Mutations in a minibinder designed against an archaeal PRC-barrel protein

The target was a PRC-barrel domain-containing protein from Archaea, possibly represented by a single domain. Its site combined hydrophobic strand and helix surfaces with acidic residues, a proline-containing loop and the N-terminal segment.

Target sequence: MVKRLTNLTGIEIYTEDGCRVGELEDIVIDPENGKILGILIPKPSKKFLKRTNLDTESKIMLPYAAIKSIGDIVLVKNVVLGVKS

Starting 66-residue binder: QNYVYVRNLIVVIRPDDGLEIEILRENGDVLATFRQVGDVQQSSLPTDPADRREFDAIVARARAAQ

Co-folded model of the target and the binder:
Amino acid sequence: MVKRLTNLTGIEIYTEDGCRVGELEDIVIDPENGKILGILIPKPSKKFLKRTNLDTESKIMLPYAAIKSIGDIVLVKNVVLGVKS
Amino acid sequence: QNYVYVRNLIVVIRPDDGLEIEILRENGDVLATFRQVGDVQQSSLPTDPADRREFDAIVARARAAQ
């Protein structure tokens, strides 16, 4: 199904094990090399930030390699951004 | 600043089996396609010199808006 970016903005993002990450704001590309770099999340959840050892209140970019699937929600792999143990 | 945010481009997006992003020229025709399935890049950038110049101009305008 063909979609515009505005149809994708606000889609919820969860890790495979059910931790809410945030919502999709935008997609980032490298136009010179034809690459999709990742997705922007304007306000990642505190729970996600804590478990990934990120110390920011700013938006983050999830690298495209972290994405497992995109459908009614975005699923991301558990292992991409280092996890507190 | 080497990145471009898709919100600054005219695009069509297909979230089927990964993401496919078509970059459009002003008249709605497809100028470039960005697609990545796993580790494999399947993107199609313009090869015609005039089309490549148009693509570069679209990119430069998008980058300036960031």

Initially, binder V4 and V6 paired through their backbones with target I29 and I27, while binder I13, L19, I21 and F34 supplied hydrophobic contacts. All structures and changes in binding were predictions, not measurements. Each candidate was built on the incumbent, the best design so far, and its mutations were kept only where stated.

R14A/Q36F, in the first and third strands, was inferior by the score. A14 largely gave up contact with target V2. F36 reached target I36 as well as Y64, but binder L19 lost its hold on that tyrosine, perhaps offsetting the gain.

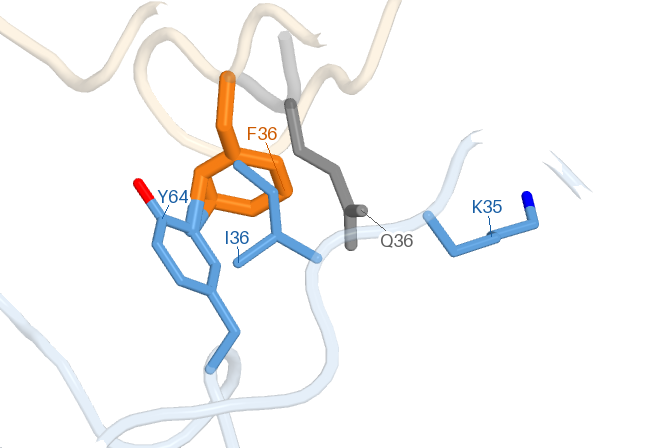
Q36F near target K35, I36 and Y64, with the old side chain gray, the new one orange and target residues blue. Dashes in these pictures mark polar contacts in a single prediction; the text follows the consensus of the predictions, so the two can differ.

The loop mutations Y5L/P15V were computed to be favorable and gave a new incumbent. Binder L5 only grazed target V28 and L40, where tyrosine had packed. V15 traded contact with target K3 for I70, and both it and binder D16 hydrogen-bonded to the target M1 backbone. Removing proline may have freed this loop to fit.

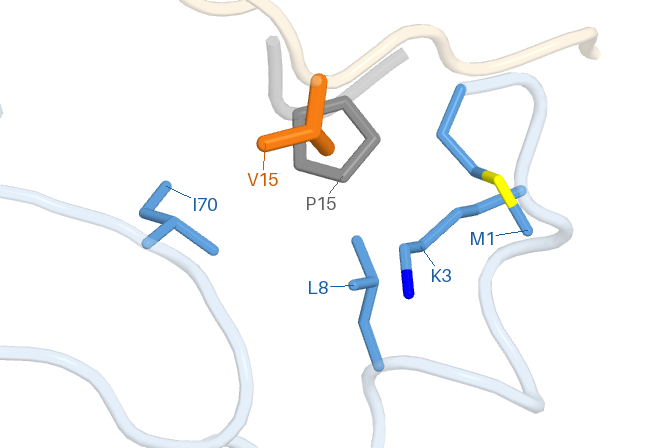
P15V with target M1, K3, L8 and I70.

By the score, V15H/F55I was far inferior. H15 met target V2 instead of M1 and I70, and the smaller I55, in the helix, scarcely reached target P31. Binder V4 and V6 also lost their pairing with target I29 and I27, suggesting a wider disturbance.

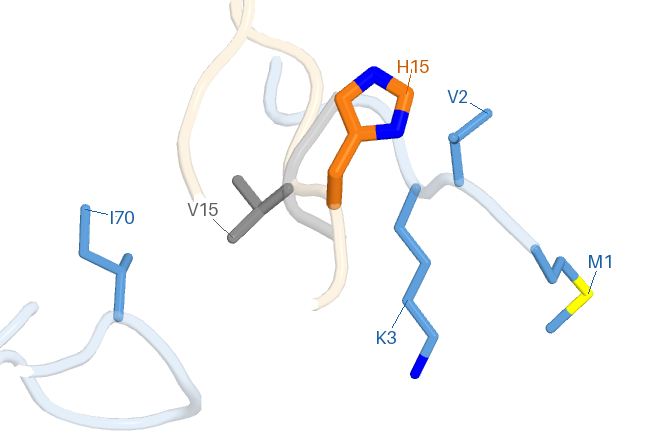
V15H beside target M1, V2, K3 and I70.

V15L/R52N left the score about unchanged. Leucine lacked the backbone bond to target M1 but kept target I70 and added K3, apparently an adequate hydrophobic substitute. Helix residue R52 had only a marginal contact with target E32 to lose.

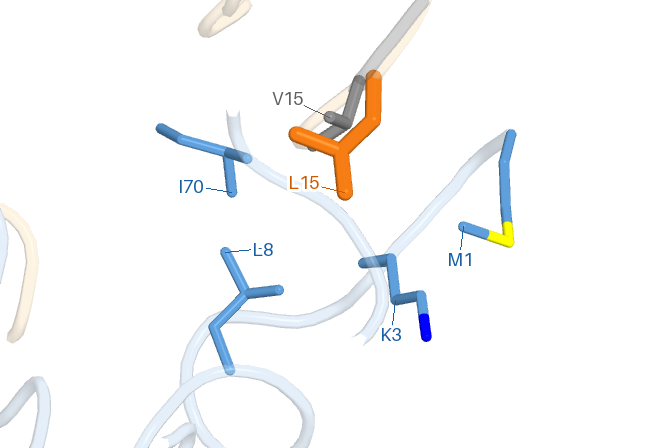
V15L among target M1, K3, L8 and I70.

L5W/I13M was computed to be unfavorable. W5 rested on target L40, and M13 preserved isoleucine's contacts in the first strand. The cost may have been indirect, as binder D16 lost its bond to target M1 and binder I21 its contact with target I27.

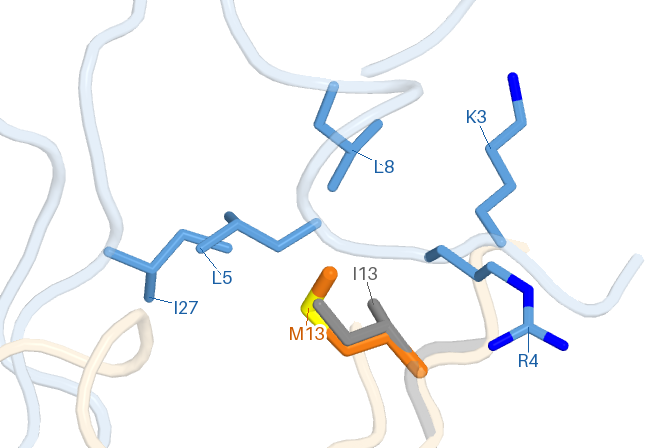
I13M near target K3, L5, L8 and I27.

L19E/Q36M was inferior to the incumbent by the score. In the second strand, L19 had covered target I27, I36 and Y64, a largely nonpolar patch poorly suited to a carboxylate. Glutamate lost that packing, which probably outweighed M36's added contact with target A65.

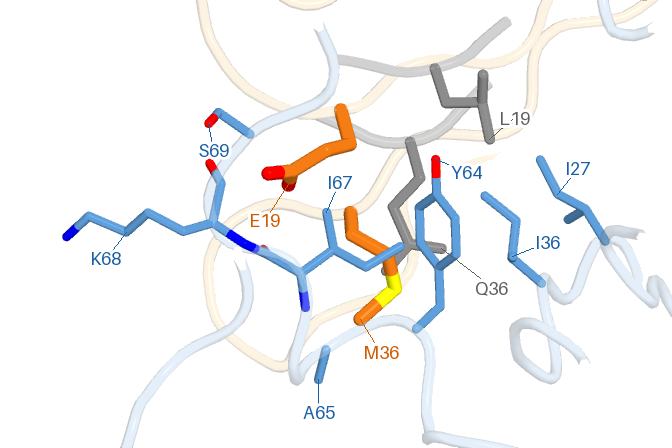
L19E/Q36M with target I27, I36, Y64 and A65.

G18H/Q36Y was computed to be roughly neutral. Loop position 18 merely brushed target Y64 before and after. Y36 lost a backbone hydrogen bond to that residue but gained packing on target I36, possibly an even exchange.

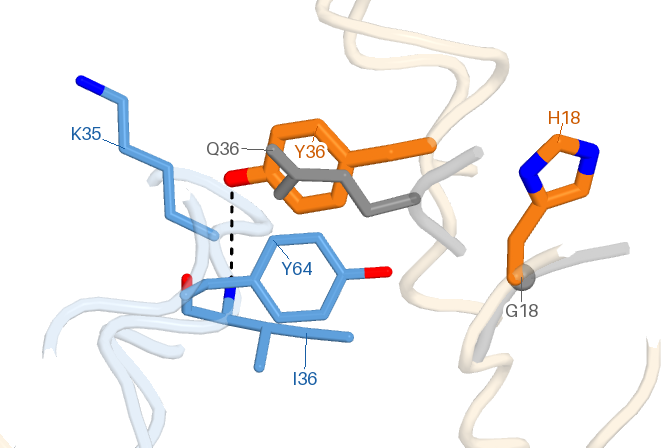
G18H/Q36Y beside target K35, I36 and Y64.

The candidate L5V/I13L was inferior by the score. V5 settled against target D26, and L13 added target I27 to its existing contacts. Binder D16 lost its bond to target M1, but otherwise the contacts offered little explanation.

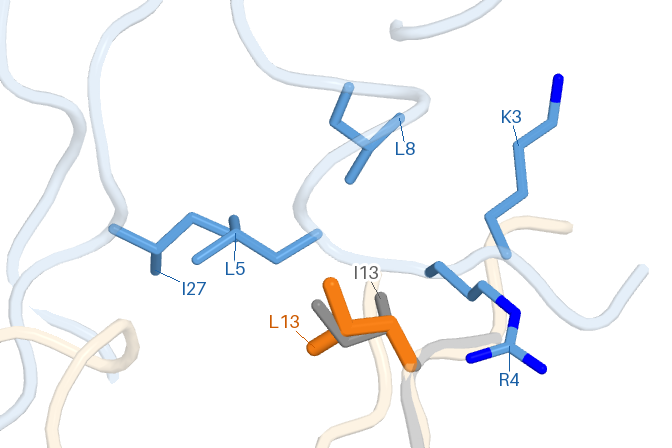
I13L among target K3, L5, L8 and I27.

N2R/R7P, in the N-terminal loop, was computed to be strongly unfavorable. R2 found no stable partner. P7 lay against target L5 and D26 but lost arginine's salt bridge and backbone hydrogen bond to D26, consistent with proline lacking both charge and an amide hydrogen. Binder V6 also lost its bond to that aspartate.

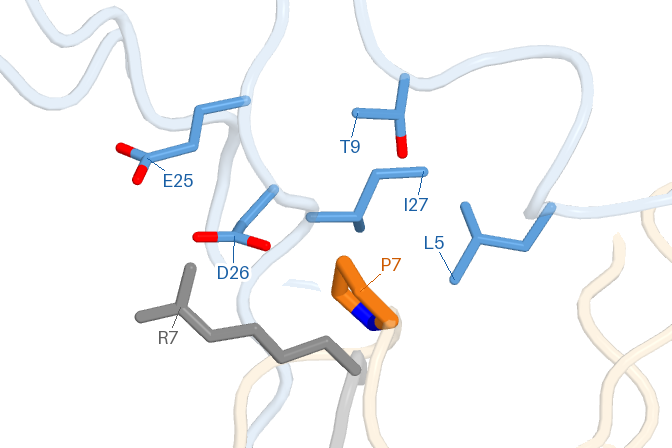
R7P near target L5, E25, D26 and I27.

Y3R/F34S was far inferior by the score. Loop residue Y3 had contacted target V28, while F34, in the third strand, had spanned target I29, P31, G34, K35 and I36. Small, polar serine was unlikely to cover that surface, but the candidate could not be placed reliably, leaving its contacts unknown.

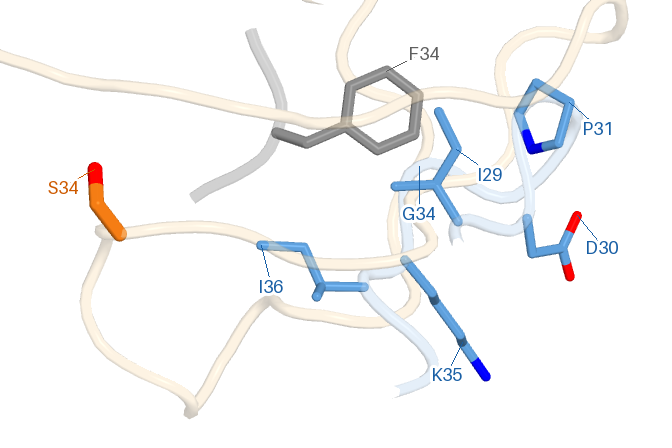
F34S laid onto the earlier design's pose, with target I29, P31, G34 and I36.

The computed effect of I13G/L45G was strongly unfavorable. G13 lost the packing on target L5 and L8 and the backbone pairing with target K3, while loop position 45 lost target G34. The bonds to target M1 vanished too. Lost hydrophobic bulk and added flexibility were both plausible causes.

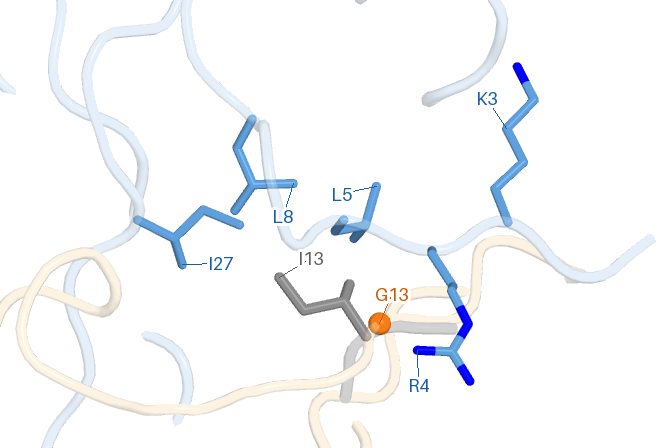
I13G beside target K3, R4, L5 and L8.

E20Q/Q36A was superior by the score and became the incumbent. Strand position 20 made no lasting target contact in either form, and A36 kept both the backbone bond and the packing with target Y64. Binder Q41 moved its hydrogen bond from target G34 to I36 and packed there, perhaps using room left by alanine.

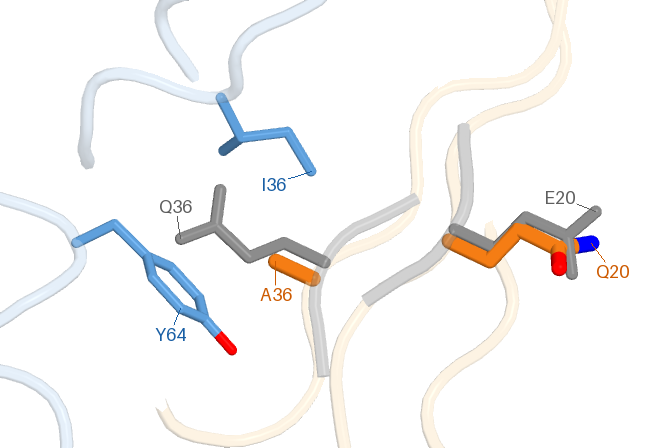
E20Q/Q36A with target I36 and Y64.

I21V/L45K was about level with the incumbent by the score. In the second strand, the shorter V21 barely reached target I27 and I36. K45 hydrogen-bonded to the backbone of target P31 and E32, while binder R63 lost its salt bridge to E32. These changes may have cancelled.

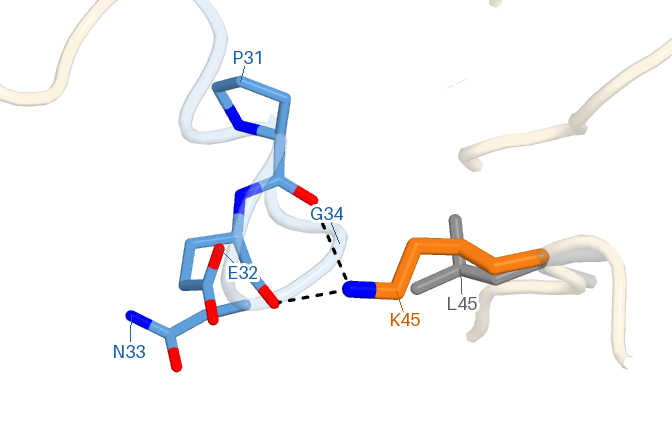
L45K near target P31, E32, N33 and G34.

V12N/R14H, in the first strand, was computed to be favorable and was carried forward. Where valine had only skimmed the surface, N12 packed against target V2 and hydrogen-bonded to target R4. H14 kept the V2 contact. The new polar interaction may have helped, although binder V15 lost its bond to target M1.

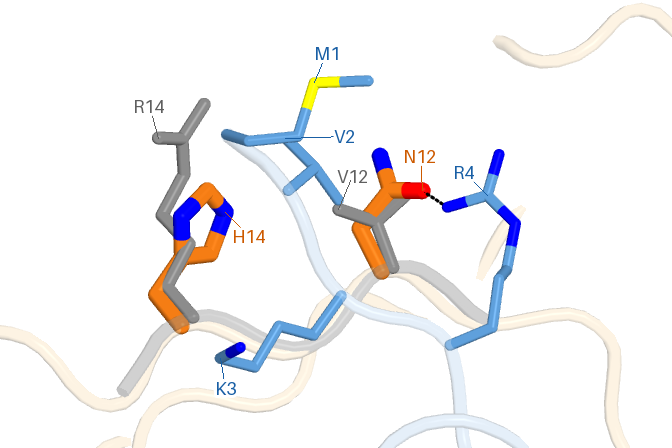
V12N/R14H alongside target M1, V2, K3 and R4.

By the score, V4E/H14D was inferior. E4 retained valine's contacts with target I29 and P31, but brought a charge near these nonpolar residues. D14 exchanged packing on target V2 for a bond to the M1 backbone, and binder I13 and L19 each lost some packing. Either mutation could have been responsible.

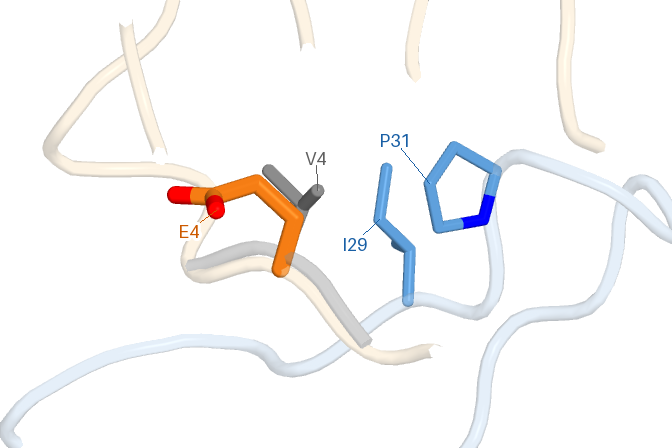
V4E beside target I29 and P31.

V6F/A36Q was computed to be highly unfavorable. F6 still contacted target L5 and I27 but lost its backbone bond to target D26. Binder I13 and I21 lost target L5 and I27, respectively, suggesting crowding by the ring. The restored Q36 lacked alanine's backbone bond to target Y64.

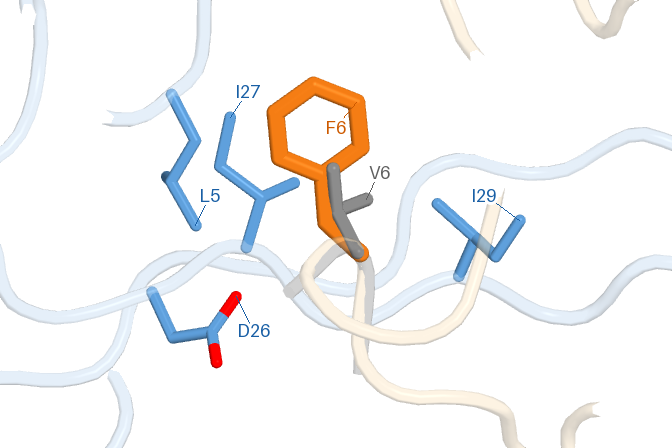
V6F among target L5, D26, I27 and I29.

A36Y/D39Q made little difference to the score. Y36 extended over target K35 and I36 and bonded to the latter's backbone, and loop residue Q39 met target A65. Binder Q41 shifted from target I36 to N33 and G34, so contacts seemed largely redistributed.

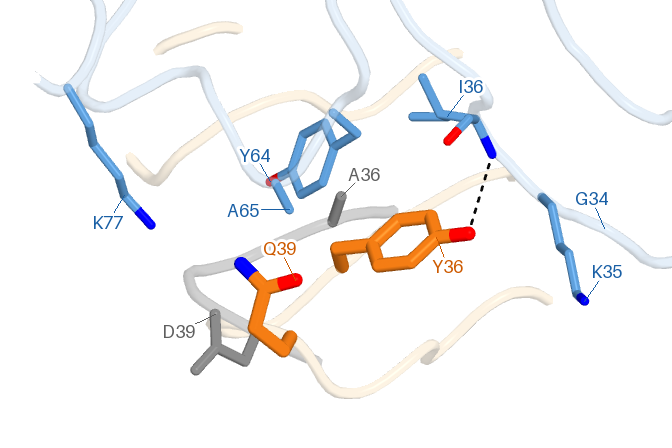
A36Y/D39Q with target K35, I36, Y64 and A65.

N2R/I21W was greatly inferior by the score. R2 formed a salt bridge with target D30, while W21 left target I27 for I29 and K35, keeping I36. Binder L5, I13 and L19 each lost a contact, and binder R7 approached the like-charged target K59. The bulky indole may have distorted the fit.

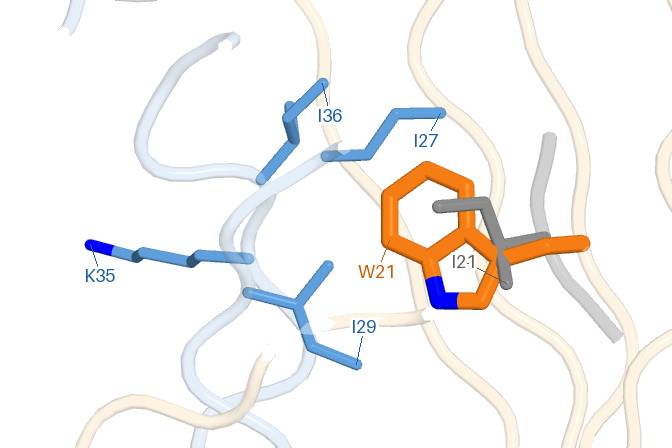
I21W near target I27, I29, K35 and I36.

The best design overall carried Y5L/V12N/R14H/P15V/E20Q/Q36A. It was far superior to the start by the score, and its interface was predicted with confidence.

Final binder: QNYVLVRNLIVNIHVDDGLQIEILRENGDVLATFRAVGDVQQSSLPTDPADRREFDAIVARARAAQ

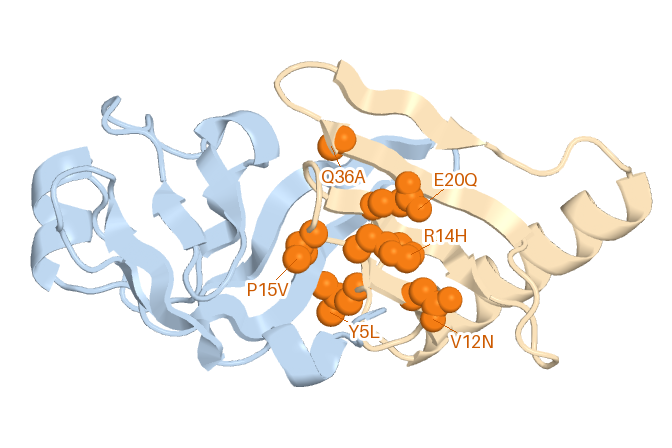
The final complex, with the target pale blue, the binder pale orange and side chains differing from the start as orange spheres.

Because mutations came in pairs, preferences at single positions remained inferences. The predictions favored backbone pairing from binder V4, V6 and I13 to target I29, I27 and K3, supported by moderately sized aliphatic side chains: V6 and I13 at target L5, valine or leucine at position 15 against target I70, and L19 and I21 over target I27, I36 and Y64. Aromatic F34 and F55 covered the region around target P31. At the edges, the favored design placed R7 at target D26, N12 at target R4 and H14 against target V2. Position 36 accommodated alanine or tyrosine.

The predictions disfavored candidates with large aromatics at binder positions 6 or 21, very small residues at 13 or 34, proline at 7, histidine at 15, or acidic residues at 4, 14 or 19. They favored preserving the backbone bonds and close hydrophobic fit over adding bulk.